The target is an acyl carrier protein from Eubacteriales.

Target sequence: MLACSNVILNNKEVRISIFNGGITNMDKKEILKMILDNLEIEDDLGFDAELDKLEQWDSMAVIAFIAFADDKFNKSISVSNIKSCRTIGDLVDLLL

Starting nanobody, numbered sequentially along the chain: QVQLVESGGGLVQAGGSLRLSCAASGITYEIALSAWYRQDPGKQRALVARIYNDNGPRYDDSVKGRFTISRDNAKNTVHLQMNSLKPEDTAVYYCNALLFKTLEEYWGQGTQVTVSS

Predicted starting complex, target first:
């Protein structure tokens, strides 16, 4: 079964495909791209990119990430969860 | 310094309404998000409703259509309008706020809501 849904991120509409088994089949790579779009990062950063070296990862970005997790992944992430993250890959893992 | 004080809880019959209020004092930075949580005996606090500066509010599925979160920025106050109350809504309700810039998180002392059948 194929389903497509429109996702709004930072006031931009984003289309993602949900494959067999719903959202749980979403690729880690797709989640990474959604996070980079949320942070407005054009560079092709990998999972090991360190958060403390990203000038885009500020307090506004943290708030935006919490809201993003709520809206798109139905996950209530705390600030303490985020403070334990070192890399973008760690952020992807919070959304799995 | 920063304090969150809840009010508006109490005893109400099923089908009734309550309006919870959370007043913030000592605020040094803008509040980025505010939320209401509930805690049942022996359980962890669970999100009921959350409101952001830039995004629409978020509700737990069990309260959608019955509860409304709102914010009065002039008074630094957050409200939870609770309509069509059910006995299962009985819990201690906590106000939560996250300050912009510092990302400091604060909690109120809690207010009891008891819904009798």
């Amino acid at each position: 079964m194929l389903a497509c849904s429109n996702v709004i991120l930072n006031n931009k509409e984003v289309r993602i495909s949900i494959f067999n088994g719903g959202i749980t089949n979403m690729d880690k790579k797709e989640i990474l791209k959604m996070i980079l779009d949320n942070l407005e990062i054009e560079d092709d950063l990998g999972f090991d990119a360190e958060l403390d070296k990203l000038e885009q990862w500020d307090s506004m970005a943290v708030i935006a990430f919490i809201a993003f997790a709520d809206d798109k992944f139905n996950k209530s992430i705390s600030v303490s969860n985020i403070k334990s993250c070192r890399t973008i890959g760690d952020l992807v893992d919070l959304l799995l | 310094q920063v304090q969150l004080v809840e009010s508006g809880g109490g005893l109400v019959q099923a089908g009734g309404s309550l309006r919870l209020s959370c007043a913030a004092s000592g605020i040094t930075y803008e509040i980025a998000l505010s939320a209401w949580y509930r805690q049942d005996p022996g359980k962890q606090r669970a999100l009921v409703a959350r409101i952001y500066n830039d995004n629409g509010p978020r509700y737990d599925d069990s309260v959608k259509g019955r509860f409304t979160i709102s914010r009065d920025n002039a008074k630094n106050t957050v409200h939870l309008q609770m309509n069509s109350l059910k006995p299962e809504d009985t819990a201690v309700y906590y106000c939560n706020a996250l300050l912009f810039k510092t990302l400091e998180e604060y909690w109120g002392q809690g207010t009891q809501v008891t819904v009798s059948s």

All structures and binding effects described here, however plausible, are computed predictions rather than measurements.

## Variant 1: Lys101 and Leu103

In the binder's CDR3, Lys101 changes to Tyr and Leu103 to Trp. Lys101 only grazes the target's Ser59, while Leu103 rests against Ser59, Val62 and Ile63 on a target helix. The variant underperforms the starting design in silico, and its placement on the target is uncertain. Tryptophan may be too bulky for leucine's spot, though either edit could be responsible. The starting design remains the incumbent, the design to beat.

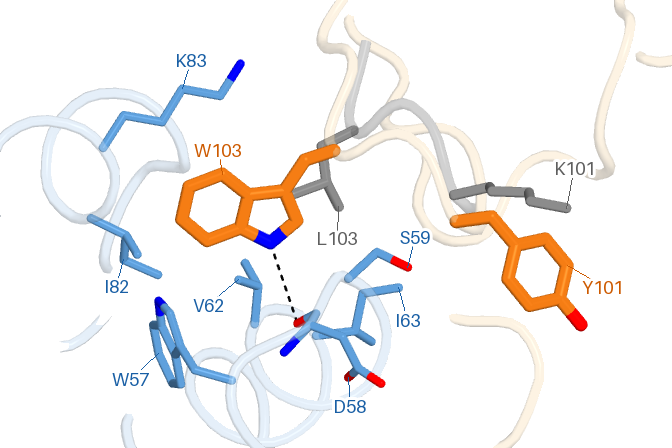
Leu103 to Trp and Lys101 to Tyr near target Ser59, Val62 and Ile63, with old side chains gray, new ones orange and target residues blue. Throughout, dashed lines are the polar contacts of just the one model drawn; only those that persist from model to model count as bonds in the text.

## Variant 2: Leu33 and Leu103

The binder's Leu33, in CDR1 and just brushing the target's Ile66, becomes Ala, and Leu103 becomes Phe. Predicted affinity is far lower, with no reliable binding geometry. Shortening one hydrophobic side chain while enlarging another may spoil the fit at both sites.

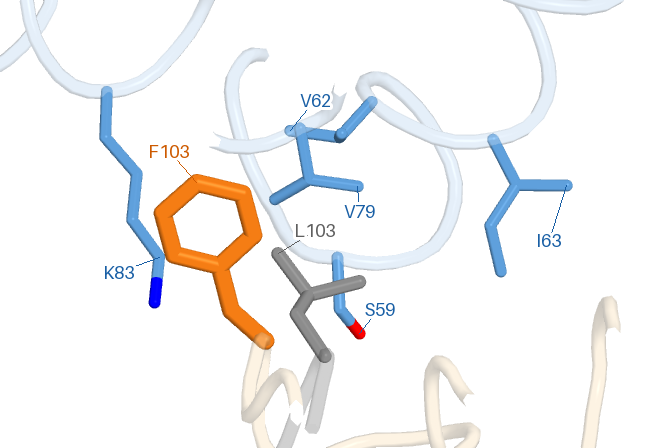
Leu103 to Phe beside target Ser59, Val62 and Ile63.

## Variant 3: Arg50 and Phe100

The edits are Arg50 to Ala in CDR2 and Phe100 to Glu in CDR3. Arg50 forms a salt bridge with the target's Asp70, and Phe100 leans on its Met60. This pair underperforms badly in silico, leaving the binder's position unresolved. Both edits are plausible culprits: alanine cannot pair with a carboxylate, and charged glutamate is a poor partner for nonpolar methionine.

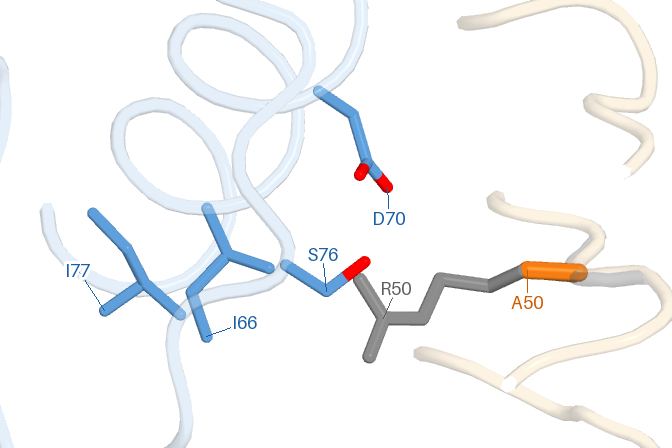
Arg50 to Ala, overlaid on the incumbent's pose near target Ile66 and Asp70.

## Variant 4: Leu103

Leu103 to Tyr is the only edit, again at the target's Ser59, Val62 and Ile63. Predicted affinity is lower, and no dependable complex emerges. A flat ring with a polar tip probably matches this largely aliphatic patch less well than leucine does.

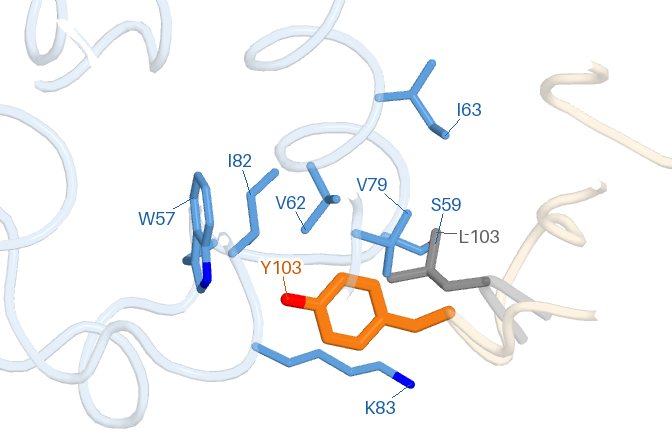
Leu103 to Tyr among target Ser59, Val62, Ile63 and Val79.

## Variant 5: Arg50 and Tyr52

In CDR2, Arg50 changes to Leu and Tyr52 to Arg. Both original residues engage the target's Asp70, Arg50 by its salt bridge and Tyr52 by a hydrogen bond, and Tyr52 also lies against the target's Ala67. In silico, the variant underperforms by a wide margin, with no trustworthy docking arrangement. An arginine two positions along apparently cannot stand in for the original, perhaps because a salt bridge needs the right geometry as well as the right charge.

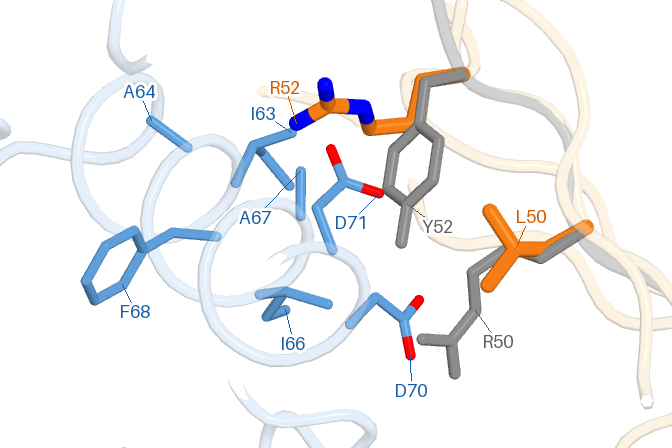
Arg50 to Leu and Tyr52 to Arg, overlaid on the incumbent's pose near target Ala67 and Asp70.

## Variant 6: Arg50

Arg50 to Gly removes the side chain that pairs with the target's Asp70. Predicted affinity is much lower, and how the binder would sit is unclear. This edit stands alone, so position 50 itself matters. Loss of the salt bridge is the likely cause, although glycine may also loosen the backbone.

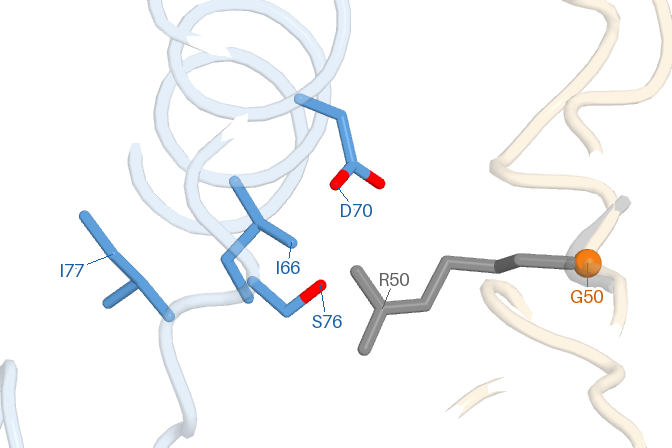
Arg50 to Gly, overlaid on the incumbent's pose near target Asp70 and Ile77.

## Variant 7: Leu103

Leu103 to Met puts an unbranched, flexible side chain at the contact with the target's Ser59, Val62 and Ile63. The variant underperforms in silico, and its orientation is in doubt. Methionine is nonpolar and close to leucine in size, so the patch seems to select for shape as well as hydrophobicity.

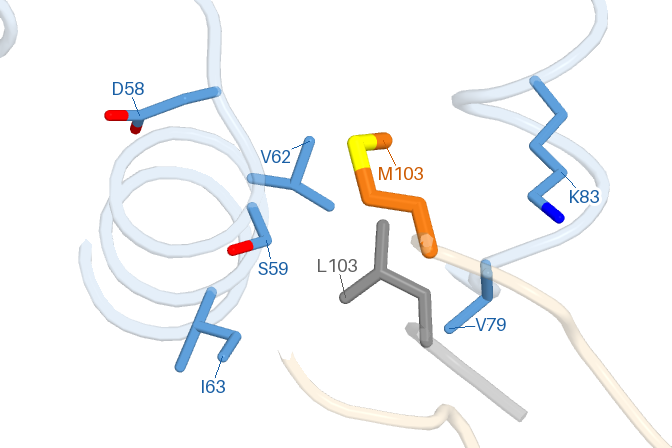
Leu103 to Met beside target Ser59, Val62 and Ile63.

## Variant 8: Leu103

Leu103 to Phe now appears by itself, facing the same target patch. Predicted affinity is lower, again without a credible placement. Even a ring with no polar group seems a poor substitute for leucine. Variant 2 fell further, suggesting that its other edit, Leu33 to Ala, carried a cost of its own.

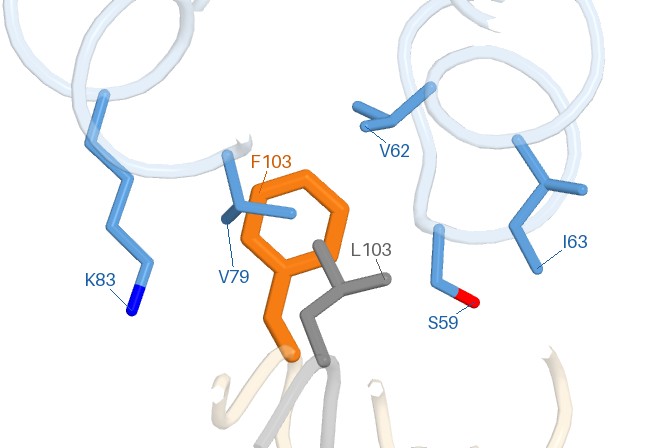
Leu103 to Phe with target Val62, Ile63 and Val79.

## Variant 9: Arg58

Arg58 in CDR2, which lies against the target's Asp70 and hydrogen-bonds to its loop residue Asn74, becomes Lys. Predicted affinity is essentially unchanged, so the incumbent stays. Lysine keeps both contacts and adds a hydrogen bond to the Asp70 backbone. The two long, basic side chains appear to do much the same job, and an extra hydrogen bond need not bring a gain.

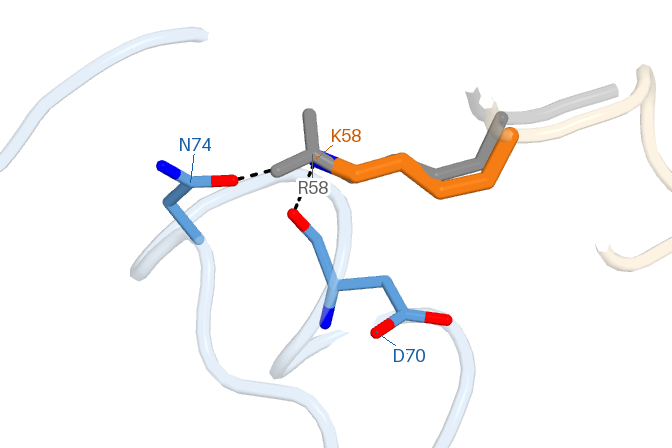
Arg58 to Lys next to target Asp70 and Asn74.

## Variant 10: Phe100 and Lys101

This variant combines Phe100 to Leu, at the contact with the target's Met60, and Lys101 to Arg, at the faint contact with its Ser59. It performs about level with the incumbent in silico and is not adopted. Leu100 still meets Met60, and its backbone now hydrogen-bonds to Ser59, which Arg101 only skims. Covering the methionine apparently does not require an aromatic ring.

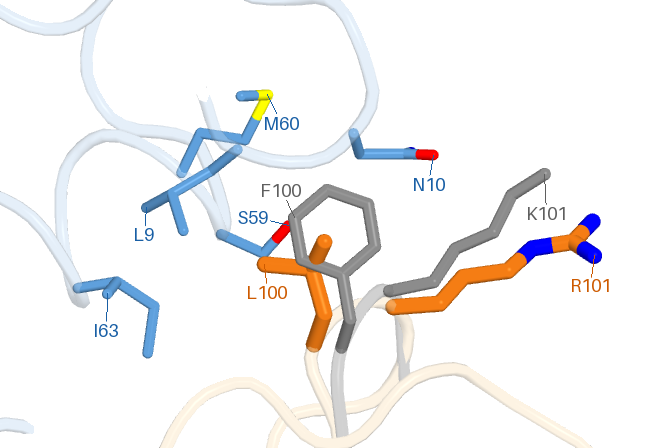
Phe100 to Leu and Lys101 to Arg near target Ser59 and Met60, with the incumbent overlaid on the variant's pose.

## Variant 11: Ala32 and Leu103

The edits are Ala32 to Leu in CDR1 and Leu103 to His. Both original residues touch the target's Ile63. Predicted affinity is far lower, and the complex is poorly defined. Leucine may crowd a space that suits alanine, while histidine brings a polar ring to a mostly nonpolar patch; their effects cannot be separated.

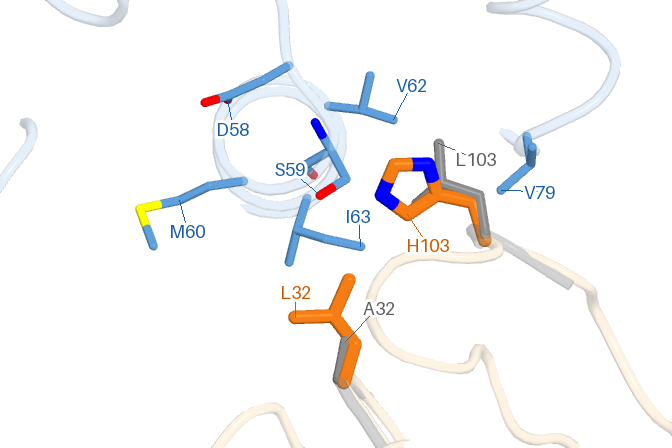
Ala32 to Leu and Leu103 to His, overlaid on the incumbent's pose around target Val62 and Ile63.

## Variant 12: Lys101 and Leu103

Lys101, at the edge of the target's Ser59, becomes His, and Leu103, over Ser59, Val62 and Ile63, becomes Ala. The variant underperforms in silico, with no clear binding mode. Alanine probably leaves the patch underfilled, though the histidine may contribute too.

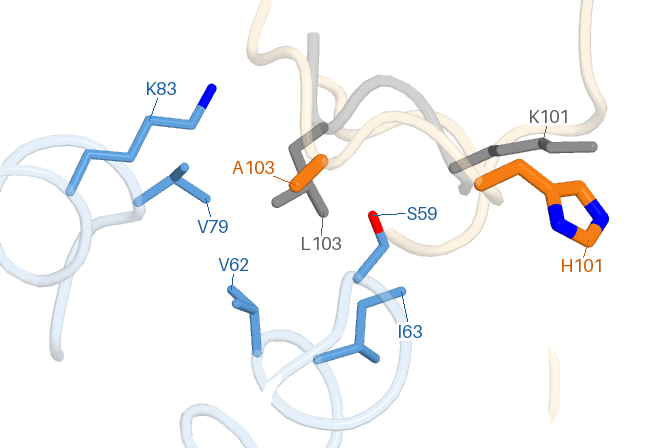
Leu103 to Ala and Lys101 to His near target Ser59, Val62 and Ile63.

## Variant 13: Arg58

Arg58 to His places a compact ring where arginine meets the target's Asp70 and Asn74. Predicted affinity is higher, and this variant becomes the incumbent. His58 keeps the hydrogen bond to Asn74 and nestles against both residues. Elsewhere, the binder's Leu33 gains packing with the target's Ile63 and Ile66, and Arg50 with Ile66. A side chain shorter than arginine or lysine may let the binder settle closer to the helix.

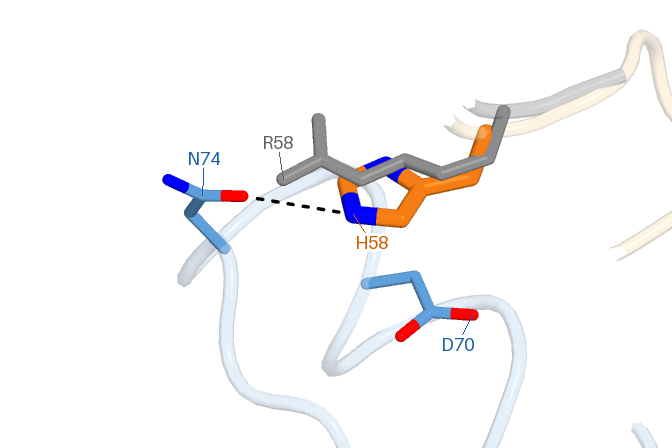
Arg58 to His beside target Asp70 and Asn74.

## Variant 14: Tyr52 and Leu98

Tyr52 changes to Phe, and Leu98 in CDR3 to Val. In the incumbent, Tyr52 contacts the target's Ala67 and Asp70, hydrogen-bonding to the latter, and Leu98 touches its Val79. The variant outperforms the incumbent in silico, and both edits are carried forward.

Phe52 gives up the hydrogen bond and lies across the target's Ile63, Ile66 and Ala67, while Val98 still reaches Val79. The recently gained contacts of Leu33 with Ile63 and Arg50 with Ile66 disappear. Without its hydroxyl, the ring may be freer to cover the helix's nonpolar face, but the gain could come from either edit.

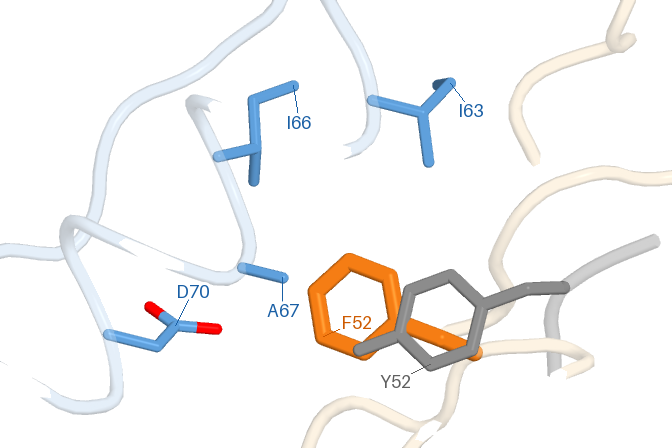
Tyr52 to Phe with target Ile63, Ile66, Ala67 and Asp70.

## Variant 15: Arg50 and Thr102

The edits are Arg50 to Phe and, in CDR3, Thr102 to Tyr. Besides its salt bridge to the target's Asp70, Arg50 now donates a hydrogen bond to the Ile77 backbone; Thr102 is in marginal contact with the target's Lys83. Predicted affinity is much lower.

The binder shifts, with Phe50 settling on Ile66 and Ala67 and Tyr102 making a backbone hydrogen bond to Lys83. Leu33 regains the target's Ile63, but Ala32 loses it, Phe52 leaves Ala67, and His58 lifts off Asp70. The new contacts probably cannot replace a polar anchor that holds its neighbors in place, although Tyr102 may share the blame.

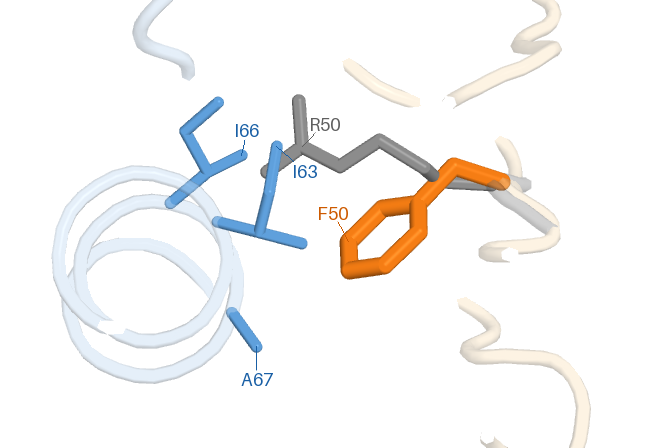
Arg50 to Phe near target Ile63, Ile66 and Ala67, with the incumbent overlaid on the variant's pose.

## Variant 16: Arg50 and Phe52

Arg50, the partner of the target's Asp70 and Ile77, becomes Trp, and Phe52, which covers its Ile63, Ile66 and Ala67, becomes His. The variant heavily underperforms in silico and cannot be placed with any certainty. Tryptophan cannot form the salt bridge, and histidine makes the neighboring contact more polar, so both edits may hurt.

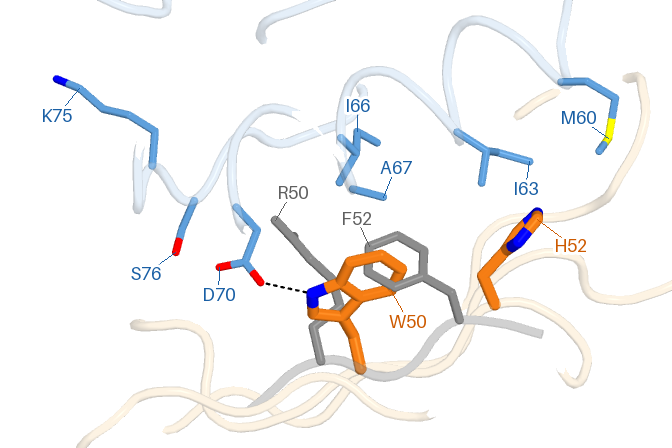
Arg50 to Trp and Phe52 to His near target Ile66, Ala67 and Asp70.

## Variant 17: Glu105

Glu105 to Arg reverses the charge of a CDR3 residue that has no persistent contact with the target. Predicted affinity is far lower, and the binding geometry becomes uncertain. Direct contacts do not explain this; an effect on loop shape or longer-range electrostatics is possible.

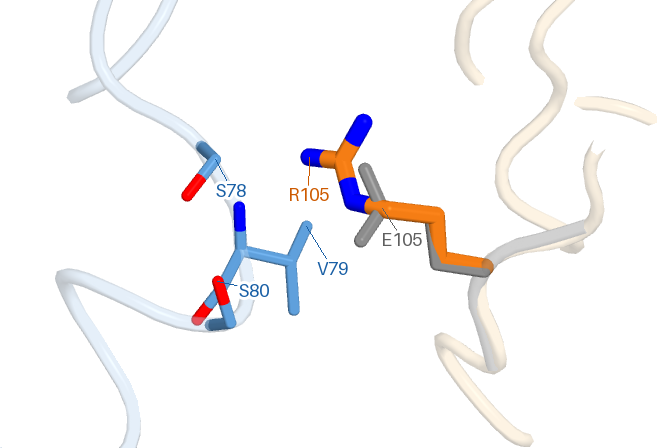
Glu105 to Arg, overlaid on the incumbent's pose near target Ser78, Val79 and Ser80.

## Variant 18: Leu99 and Phe100

In CDR3, Leu99 changes to Ile and Phe100 to Leu. Leu99 makes no lasting target contact, while Phe100 rests on the target's Met60. This variant outperforms the incumbent in silico and replaces it.

Ile99 also stays off the target, and Leu100 keeps Met60 while adding a backbone hydrogen bond to Ser59. Those same contacts brought no net gain in variant 10, so the difference may lie in Ile99 shaping the loop, the edits adopted since, or the absence of Arg101.

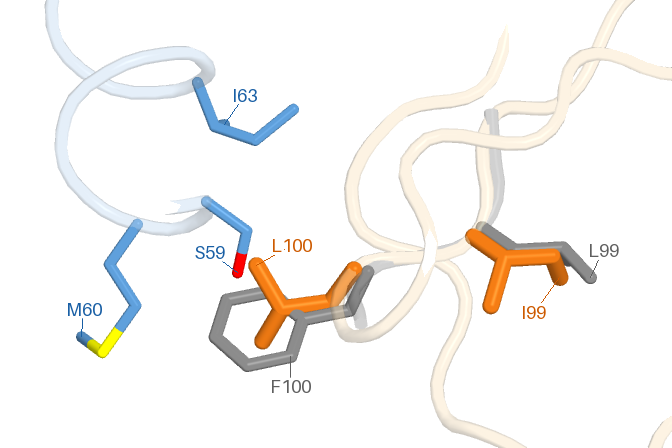
Phe100 to Leu and Leu99 to Ile near target Ser59, Met60 and Ile63.

## What this target wants from a binder

The best design overall is variant 18, which carries Tyr52 to Phe, Arg58 to His, Leu98 to Val, Leu99 to Ile and Phe100 to Leu. Its predicted affinity is far higher than the starting design's, and its interface is modelled with confidence.

Final sequence: QVQLVESGGGLVQAGGSLRLSCAASGITYEIALSAWYRQDPGKQRALVARIFNDNGPHYDDSVKGRFTISRDNAKNTVHLQMNSLKPEDTAVYYCNAVILKTLEEYWGQGTQVTVSS

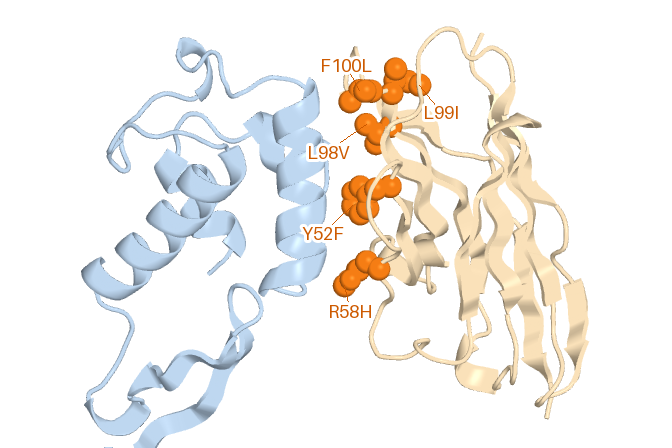
The final complex, with the target pale blue, the binder pale orange and side chains that differ from the start as orange spheres.

The predictions favor a polar anchor beside closely fitted nonpolar contacts. The anchor is the binder's Arg50, which pairs with the target's Asp70 and hydrogen-bonds to the Ile77 backbone. Nearby, a compact histidine at binder position 58 suits Asp70 and Asn74 better than arginine or lysine, and framework Leu47 touches the target's Ser76.

Along the target's helix, the favored arrangement is binder Phe52 over Ile63, Ile66 and Ala67, with a small Ala32 against Ile63 and Leu33 against Ile66. In CDR3, aliphatic side chains do well: Val98 on the target's Val79, Leu100 on Met60, and Leu103 on Ser59, Val62 and Ile63. The backbones of Leu100 and Leu103 add hydrogen bonds to the target's Ser59 and Lys83, respectively. The edits at 52, 98, 99 and 100 were adopted in pairs, so their individual worth is unresolved.

The predictions argue against replacing Arg50, since every variant lacking it falls far behind, and against replacing Leu103 with anything tried, whether aromatic, flexible or small. They also disfavor turning Glu105 into arginine, even though it makes no steady contact with the target.